# Swapping side chains on a minibinder for a DUF3037 protein

The target is a DUF3037 domain-containing protein from Eubacteriales.

Target sequence: MYHIEYAALNYYHSPISDECLCIGVLFHNVTTGQRDFKYISNFQRFQAFDDEADVDFVKLYLRGIKEEIENSAFDKEFDLASYIRVYANEFRFSSVRTLSVNETENYVEDLSKIYLKYDLADYSGAI

Starting binder: NFFYDFLIFFFRFDDKMSSGFRSQFRIFLHVLEEIAKSKMSDERKKKIAKKLMKHFEDVLKRDKQ

The predicted pose of the binder on its target:
């Protein structure tokens, strides 16, 4: 049985807007210590959501988050709630949510399809 | 060179930085490396690097609170 913590990464086009678009999900398997970060690969909805955003910058930043989360050694045991507190302005995490899953479940794929649905690489090939 | 400026900035604040802030600094270093390797024009690279530095400064302000 795996105990999973996760939080959605939301993009805000304004400091005072309540409107956001989910662009990624950060996962921490508390049982194994494994960390994953999954983010959108199709930016069409993102560009429609904020046509003034620098998409190249956002792509590079999201890739940087993934590299950091999945490959960096942390000085002490990773704490998801503490980690996400430093994110501010246009990039903000949701509160931490928890889930218990069987060790055979692909919780990263399953939750990413829920949170990022239309913006993943395996969605619609028409464009 | 923006990469050198980020290194100097990081060393000035290392003793006072939270773990989350250090992680943000490493993310910014990853982005700078990708920009340097990219096929973007020099002008475009400078524009993105300036956005990155502005974003990092805003993160620093939050960490000092």
């Amino acid at each position: 049985m795996y105990h999973i913590e996760y939080a959605a990464l939301n993009y805000y086009h304004s400091p005072i807007s309540d409107e956001c678009l989910c662009i990624g999900v950060l996962f921490h398997n508390v049982t194994t210590g494994q960390r994953d970060f999954k983010y959108i690969s199709n930016f069409q909805r993102f560009q429609a959501f904020d046509d003034e955003a620098d998409v190249d910058f956002v792509k590079l930043y999201l890739r940087g988050i993934k590299e950091e989360i999945e490959n960096s050694a942390f000085d002490k045991e990773f704490d998801l709630a503490s980690y996400i507190r430093v994110y501010a302005n246009e990039f903000r995490f949701s509160s931490v949510r928890t889930l218990s899953v069987n060790e055979t479940e692909n919780y990263v794929e399953d939750l990413s399809k829920i949170y990022l649905k239309y913006d993943l690489a395996d969605y619609s090939g028409a464009i | 060179n923006f990469f050198y400026d980020f290194l100097i900035f990081f060393f000035r604040f290392d003793d006072k930085m939270s773990s989350g802030f250090r992680s943000q600094f490493r993310i910014f270093l990853h982005v700078l490396e990708e920009i340097a390797k990219s096929k973007m024009s020099d002008e475009r690279k400078k524009k993105i690097a300036k956005k990155l530095m502005k974003h990092f400064e805003d993160v620093l302000k939050r960490d000092k609170q």

Every structure and change in binding described here is a computer prediction, not an experimental observation.

## 1. What do S23F, R26M and K51G do together?

They are predicted to diminish binding sharply. On the binder's second helix, S23 hydrogen-bonds to target E68 and Y83, and R26 forms a salt bridge with E68. On its third helix, K51 rests against target D54. The swaps remove a hydroxyl and two positive charges, but the variant cannot be placed reliably on the target, so the cause is uncertain.

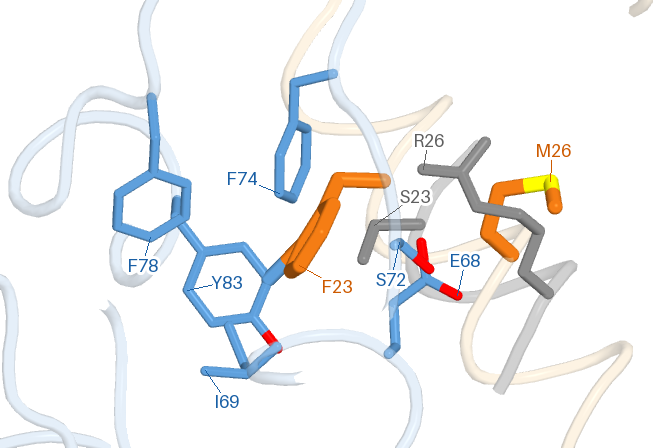
S23F and R26M near target E68, F74 and Y83, with old side chains in gray, new ones in orange and target residues in blue. These views use one predicted model apiece and draw its polar contacts as dashes; only those that persist from model to model count as bonds in the text.

## 2. How does the starting design take E34Y, M40S and K51H?

It becomes a far poorer predicted binder. Originally, binder E34 on the second helix, M40 in the following loop and K51 lie against target L60, D56 and D54, respectively. The variant has no dependable modelled position, and no single swap can be blamed.

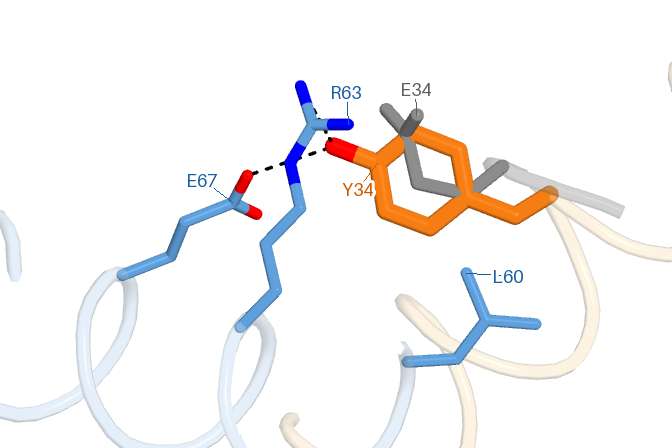
E34Y beside target L60, R63 and E67.

## 3. What about S23D, F28L and D58N?

This set is predicted to diminish binding greatly, and how it would dock is unclear. In the starting binder, F28 leans on target Y61, while D58 only grazes target N89. Aspartate at position 23 would put a negative charge beside target E68, a plausible but unproven source of repulsion.

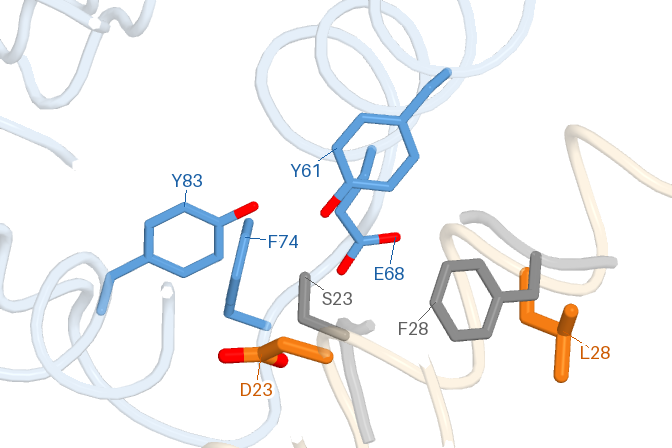
S23D and F28L with target Y61, E68 and Y83.

## 4. What does H55Y do alone?

It is predicted to boost binding, and it is carried forward. On the third helix, histidine touches target F57, Y61 and F91 and hydrogen-bonds to Y61. Tyrosine keeps that bond and the contacts with Y61 and F91, and also reaches target A88, hydrogen-bonding to its backbone. A longer, hydroxyl-tipped ring seems to suit this aromatic patch with its polar edge.

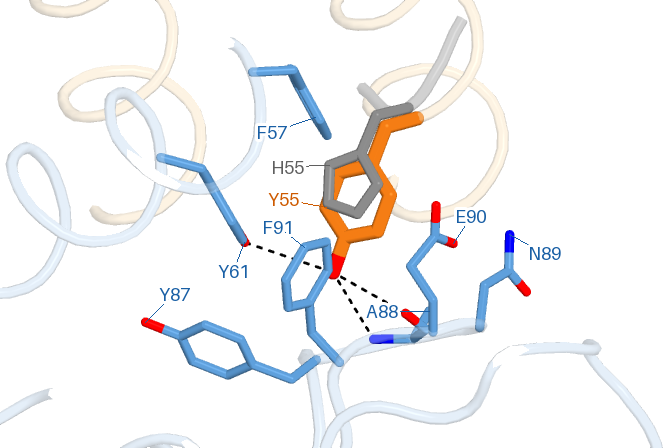
H55Y among target F57, Y61, A88 and F91.

## 5. What happens on adding G20E, V31A and E34N?

The result is a better predicted binder and becomes the best design so far. All three swaps lie on the second helix. Glycine 20 hardly reaches target Y83 and V86, whereas glutamate settles against both. Alanine 31 keeps valine's contact with target L60. At position 34, a salt bridge to target R63 gives way to asparagine's hydrogen bonds with both R63 and E67.

A neutral amide may suit those oppositely charged neighbours, though the credit cannot be divided among the swaps. Other contacts shift too: binder I35 now meets target L60, and binder F28 leaves target Y61.

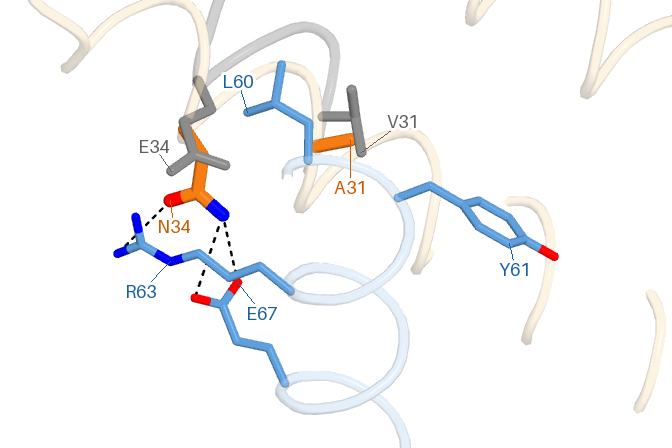
E34N and V31A beside target L60, R63 and E67.

## 6. How does S23G compare with the best design so far?

It is a much poorer predicted binder. Glycine loses serine's hydrogen bonds to target E68 and Y83, and binder E20 also slips away from Y83. This lone swap suggests that the small hydroxyl is an anchor, although glycine may also loosen the helix.

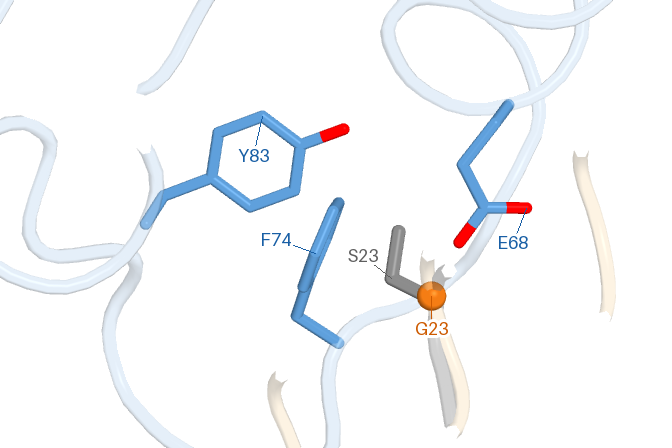
S23G near target E68, F74 and Y83.

## 7. What is the effect of I27V?

The swap is predicted to diminish binding. From the middle of the second helix, valine touches the same target residues as isoleucine: Y61, G64, I65 and E68. Being a carbon smaller, it probably fills the space less snugly. Binder Y55 also loses its hydrogen bond to target Y61, and binder F56 loses contact with that ring.

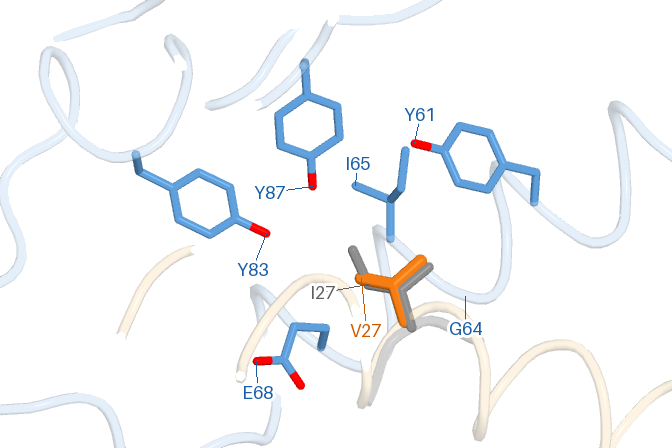
I27V against target Y61, G64, I65 and E68.

## 8. How do E20V, I27W and L52M fare?

They make a far poorer predicted binder, with no trustworthy docked arrangement. Tryptophan may be too bulky for isoleucine's place against target G64 and I65. However, the other swaps alter side chains that meet target Y83, V86 and F57, so they could contribute.

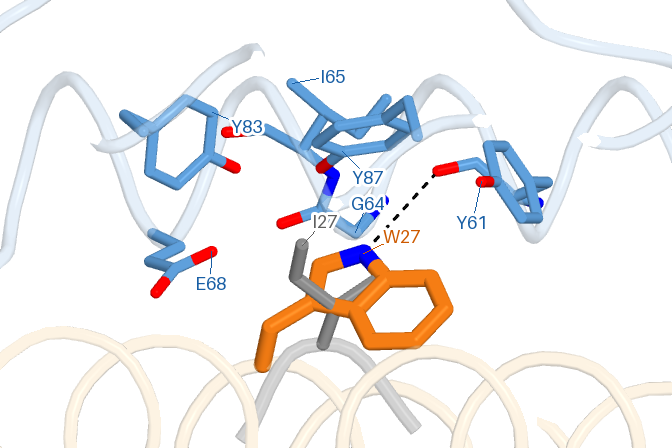
I27W with target Y61, G64, I65 and E68.

## 9. What does I48V change?

Predicted binding stays about the same, and the swap is not kept. On the third helix, isoleucine contacts target D56 and L60, while valine contacts D56 and F57. Trading one hydrophobic neighbour for another may explain why this position tolerates trimming.

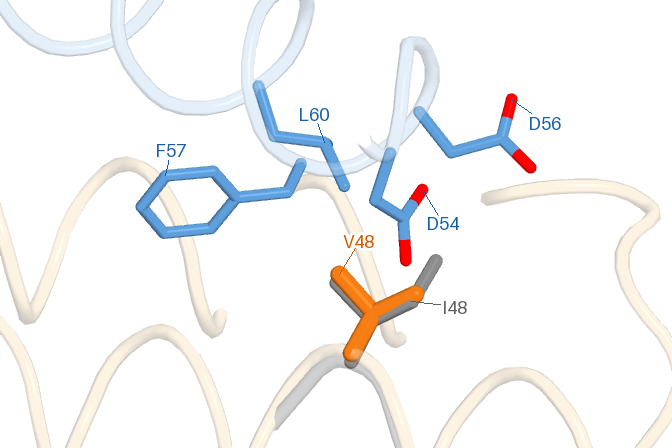
I48V near target D56, F57 and L60.

## 10. Where does R26N leave the design?

It is about as good a predicted binder as before, so R26 stays. Arginine's salt bridge to target E68 becomes a hydrogen bond from asparagine. A polar partner appears sufficient here, even without a positive charge.

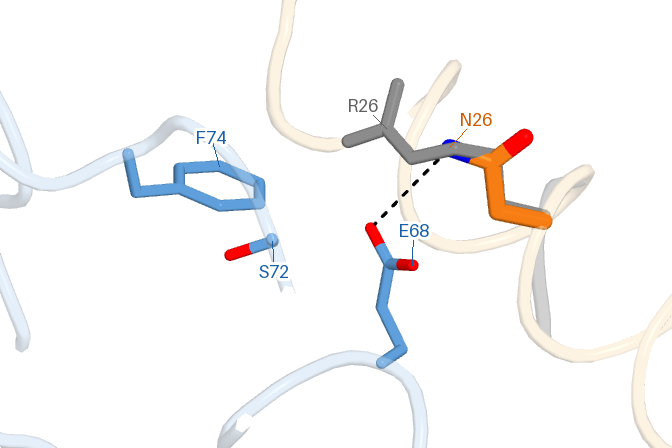
R26N beside target E68, S72 and F74.

## 11. What follows from the charge reversal E20K?

It is predicted to diminish binding steeply. Glutamate lies against target Y83 and V86, but lysine finds no lasting partner. Binder S23 also loses its hydrogen bond to Y83. That bond is present with either glycine or glutamate at position 20, so lysine may do its harm partly by disturbing the nearby serine.

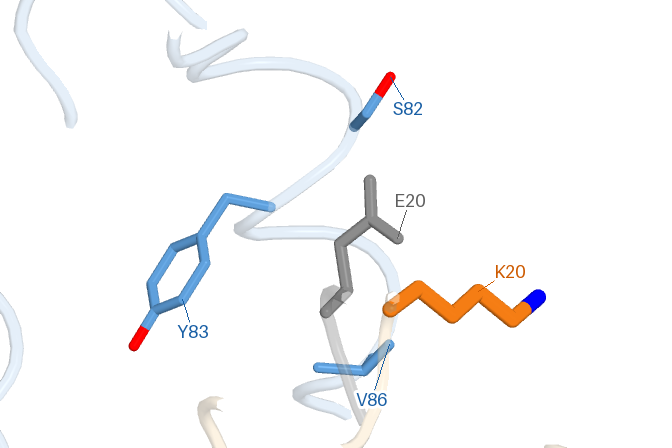
E20K with target S82, Y83 and V86.

## 12. How do R26N, H30K and I48V behave in combination?

Together they give a poorer predicted binder. N26 and V48 make the same contacts as they do alone. On the second helix, lysine 30 keeps histidine's contacts with target E67 and E68 and adds a salt bridge to E68, while binder Y55 and R62 lose contacts with target N89.

H30K is the natural suspect, but it is not tested alone, and its own contacts do not explain the decline.

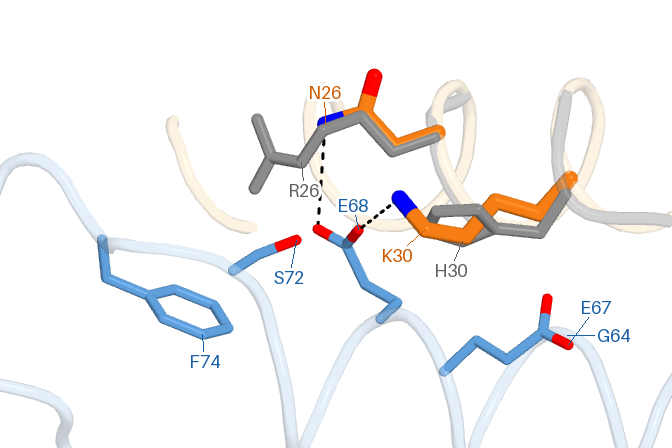
H30K and R26N near target E67, E68 and S72.

## 13. What comes of S23G, I27V and K46D?

The trio is predicted to diminish binding severely. Glycine again gives up the hydrogen bonds to target E68 and Y83, and valine keeps isoleucine's neighbours. Position 46, on the third helix, has no stable target contact before or after. S23G, which causes a large predicted loss by itself, could account for this result.

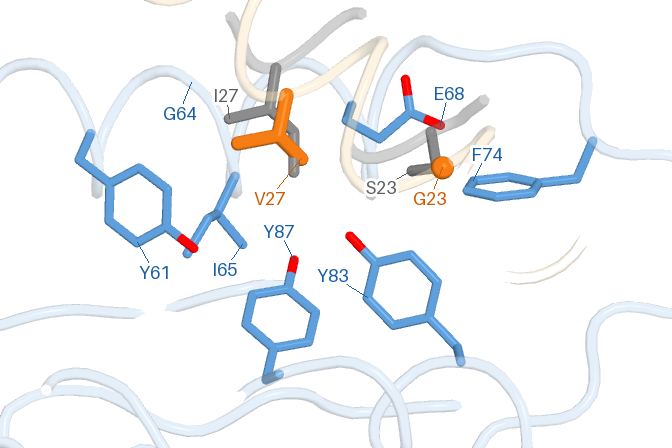
I27V and S23G among target Y61, I65, E68 and Y83.

## 14. And if S23G comes with Q24L and D42E?

This is a much poorer predicted binder too. Besides the loss of serine's bonds, replacing the adjacent binder Q24 removes a hydrogen bond to target Y87 and a contact with V86, though leucine still touches Y87. Binder position 42 makes no lasting contact either way. With S23G present, the cost of Q24L is unknown.

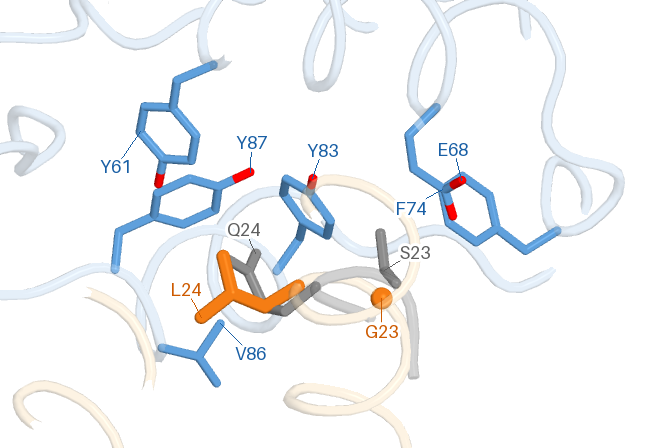
Q24L and S23G beside target E68, Y83, V86 and Y87.

## 15. What do F2L, S19P and I27V add up to?

They are predicted to diminish binding. Position 2, on the binder's first helix, does not engage the target, and proline 19 gives up only a faint touch with target D75. Valine 27 keeps its neighbours, but the hydrogen bond from binder Y55 to target Y61 disappears, as in round 7. I27V may therefore be explanation enough.

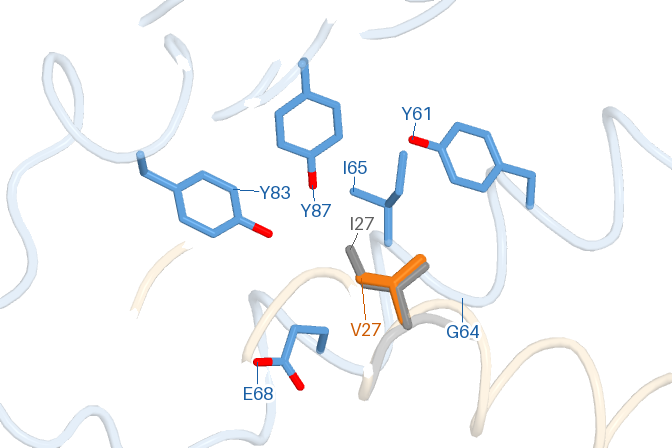
I27V with target Y61, G64, I65 and Y87.

## 16. How does the design respond to S23L, Q24M and I35S?

It becomes a far poorer predicted binder whose placement is unresolved. Leucine and methionine cannot reproduce the hydrogen bonds from binder S23 and Q24 to target E68, Y83 and Y87. Serine 35 would offer target L60 less hydrophobic surface than isoleucine does. Any of these might matter.

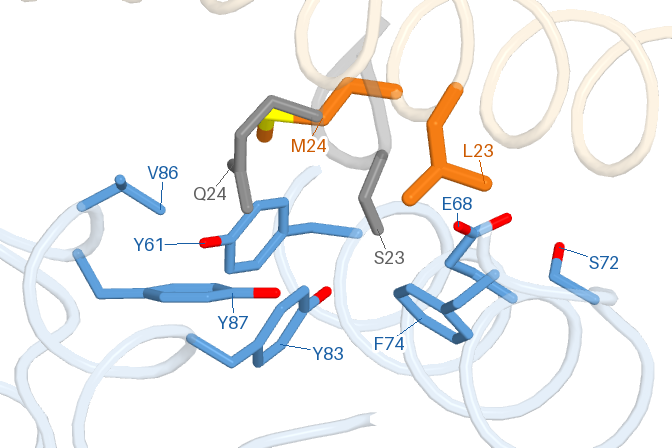
S23L and Q24M, laid onto the earlier design's pose, near target E68, Y83 and Y87.

## What this target wants from a binder

The best design overall comes from round 5 and carries G20E, V31A, E34N and H55Y. It is a far better predicted binder than the start, with a confidently modelled interface.

Final binder: NFFYDFLIFFFRFDDKMSSEFRSQFRIFLHALENIAKSKMSDERKKKIAKKLMKYFEDVLKRDKQ

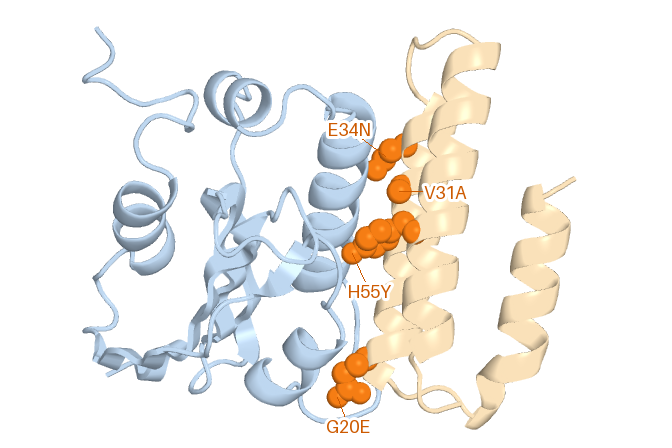
The whole final complex, with the target in pale blue, the binder in pale orange and side chains that differ from the start as orange spheres.

The binder's second and third helices carry the interface. On the second, the predictions favor serine at 23, bonding to target E68 and Y83, and isoleucine at 27, fitted against target Y61, G64 and I65. They also favor glutamate at 20, alanine at 31 and asparagine at 34 as a set. On the third, they favor tyrosine at 55, among target F57, Y61 and F91.

There is some latitude at binder positions 26 and 48, which accept asparagine and valine individually. The predictions argue against lysine at 20, valine at 27 and giving up serine 23, since every variant without it fares far worse. Tryptophan at 27 and lysine at 30 also deserve caution, though both appear only alongside other swaps.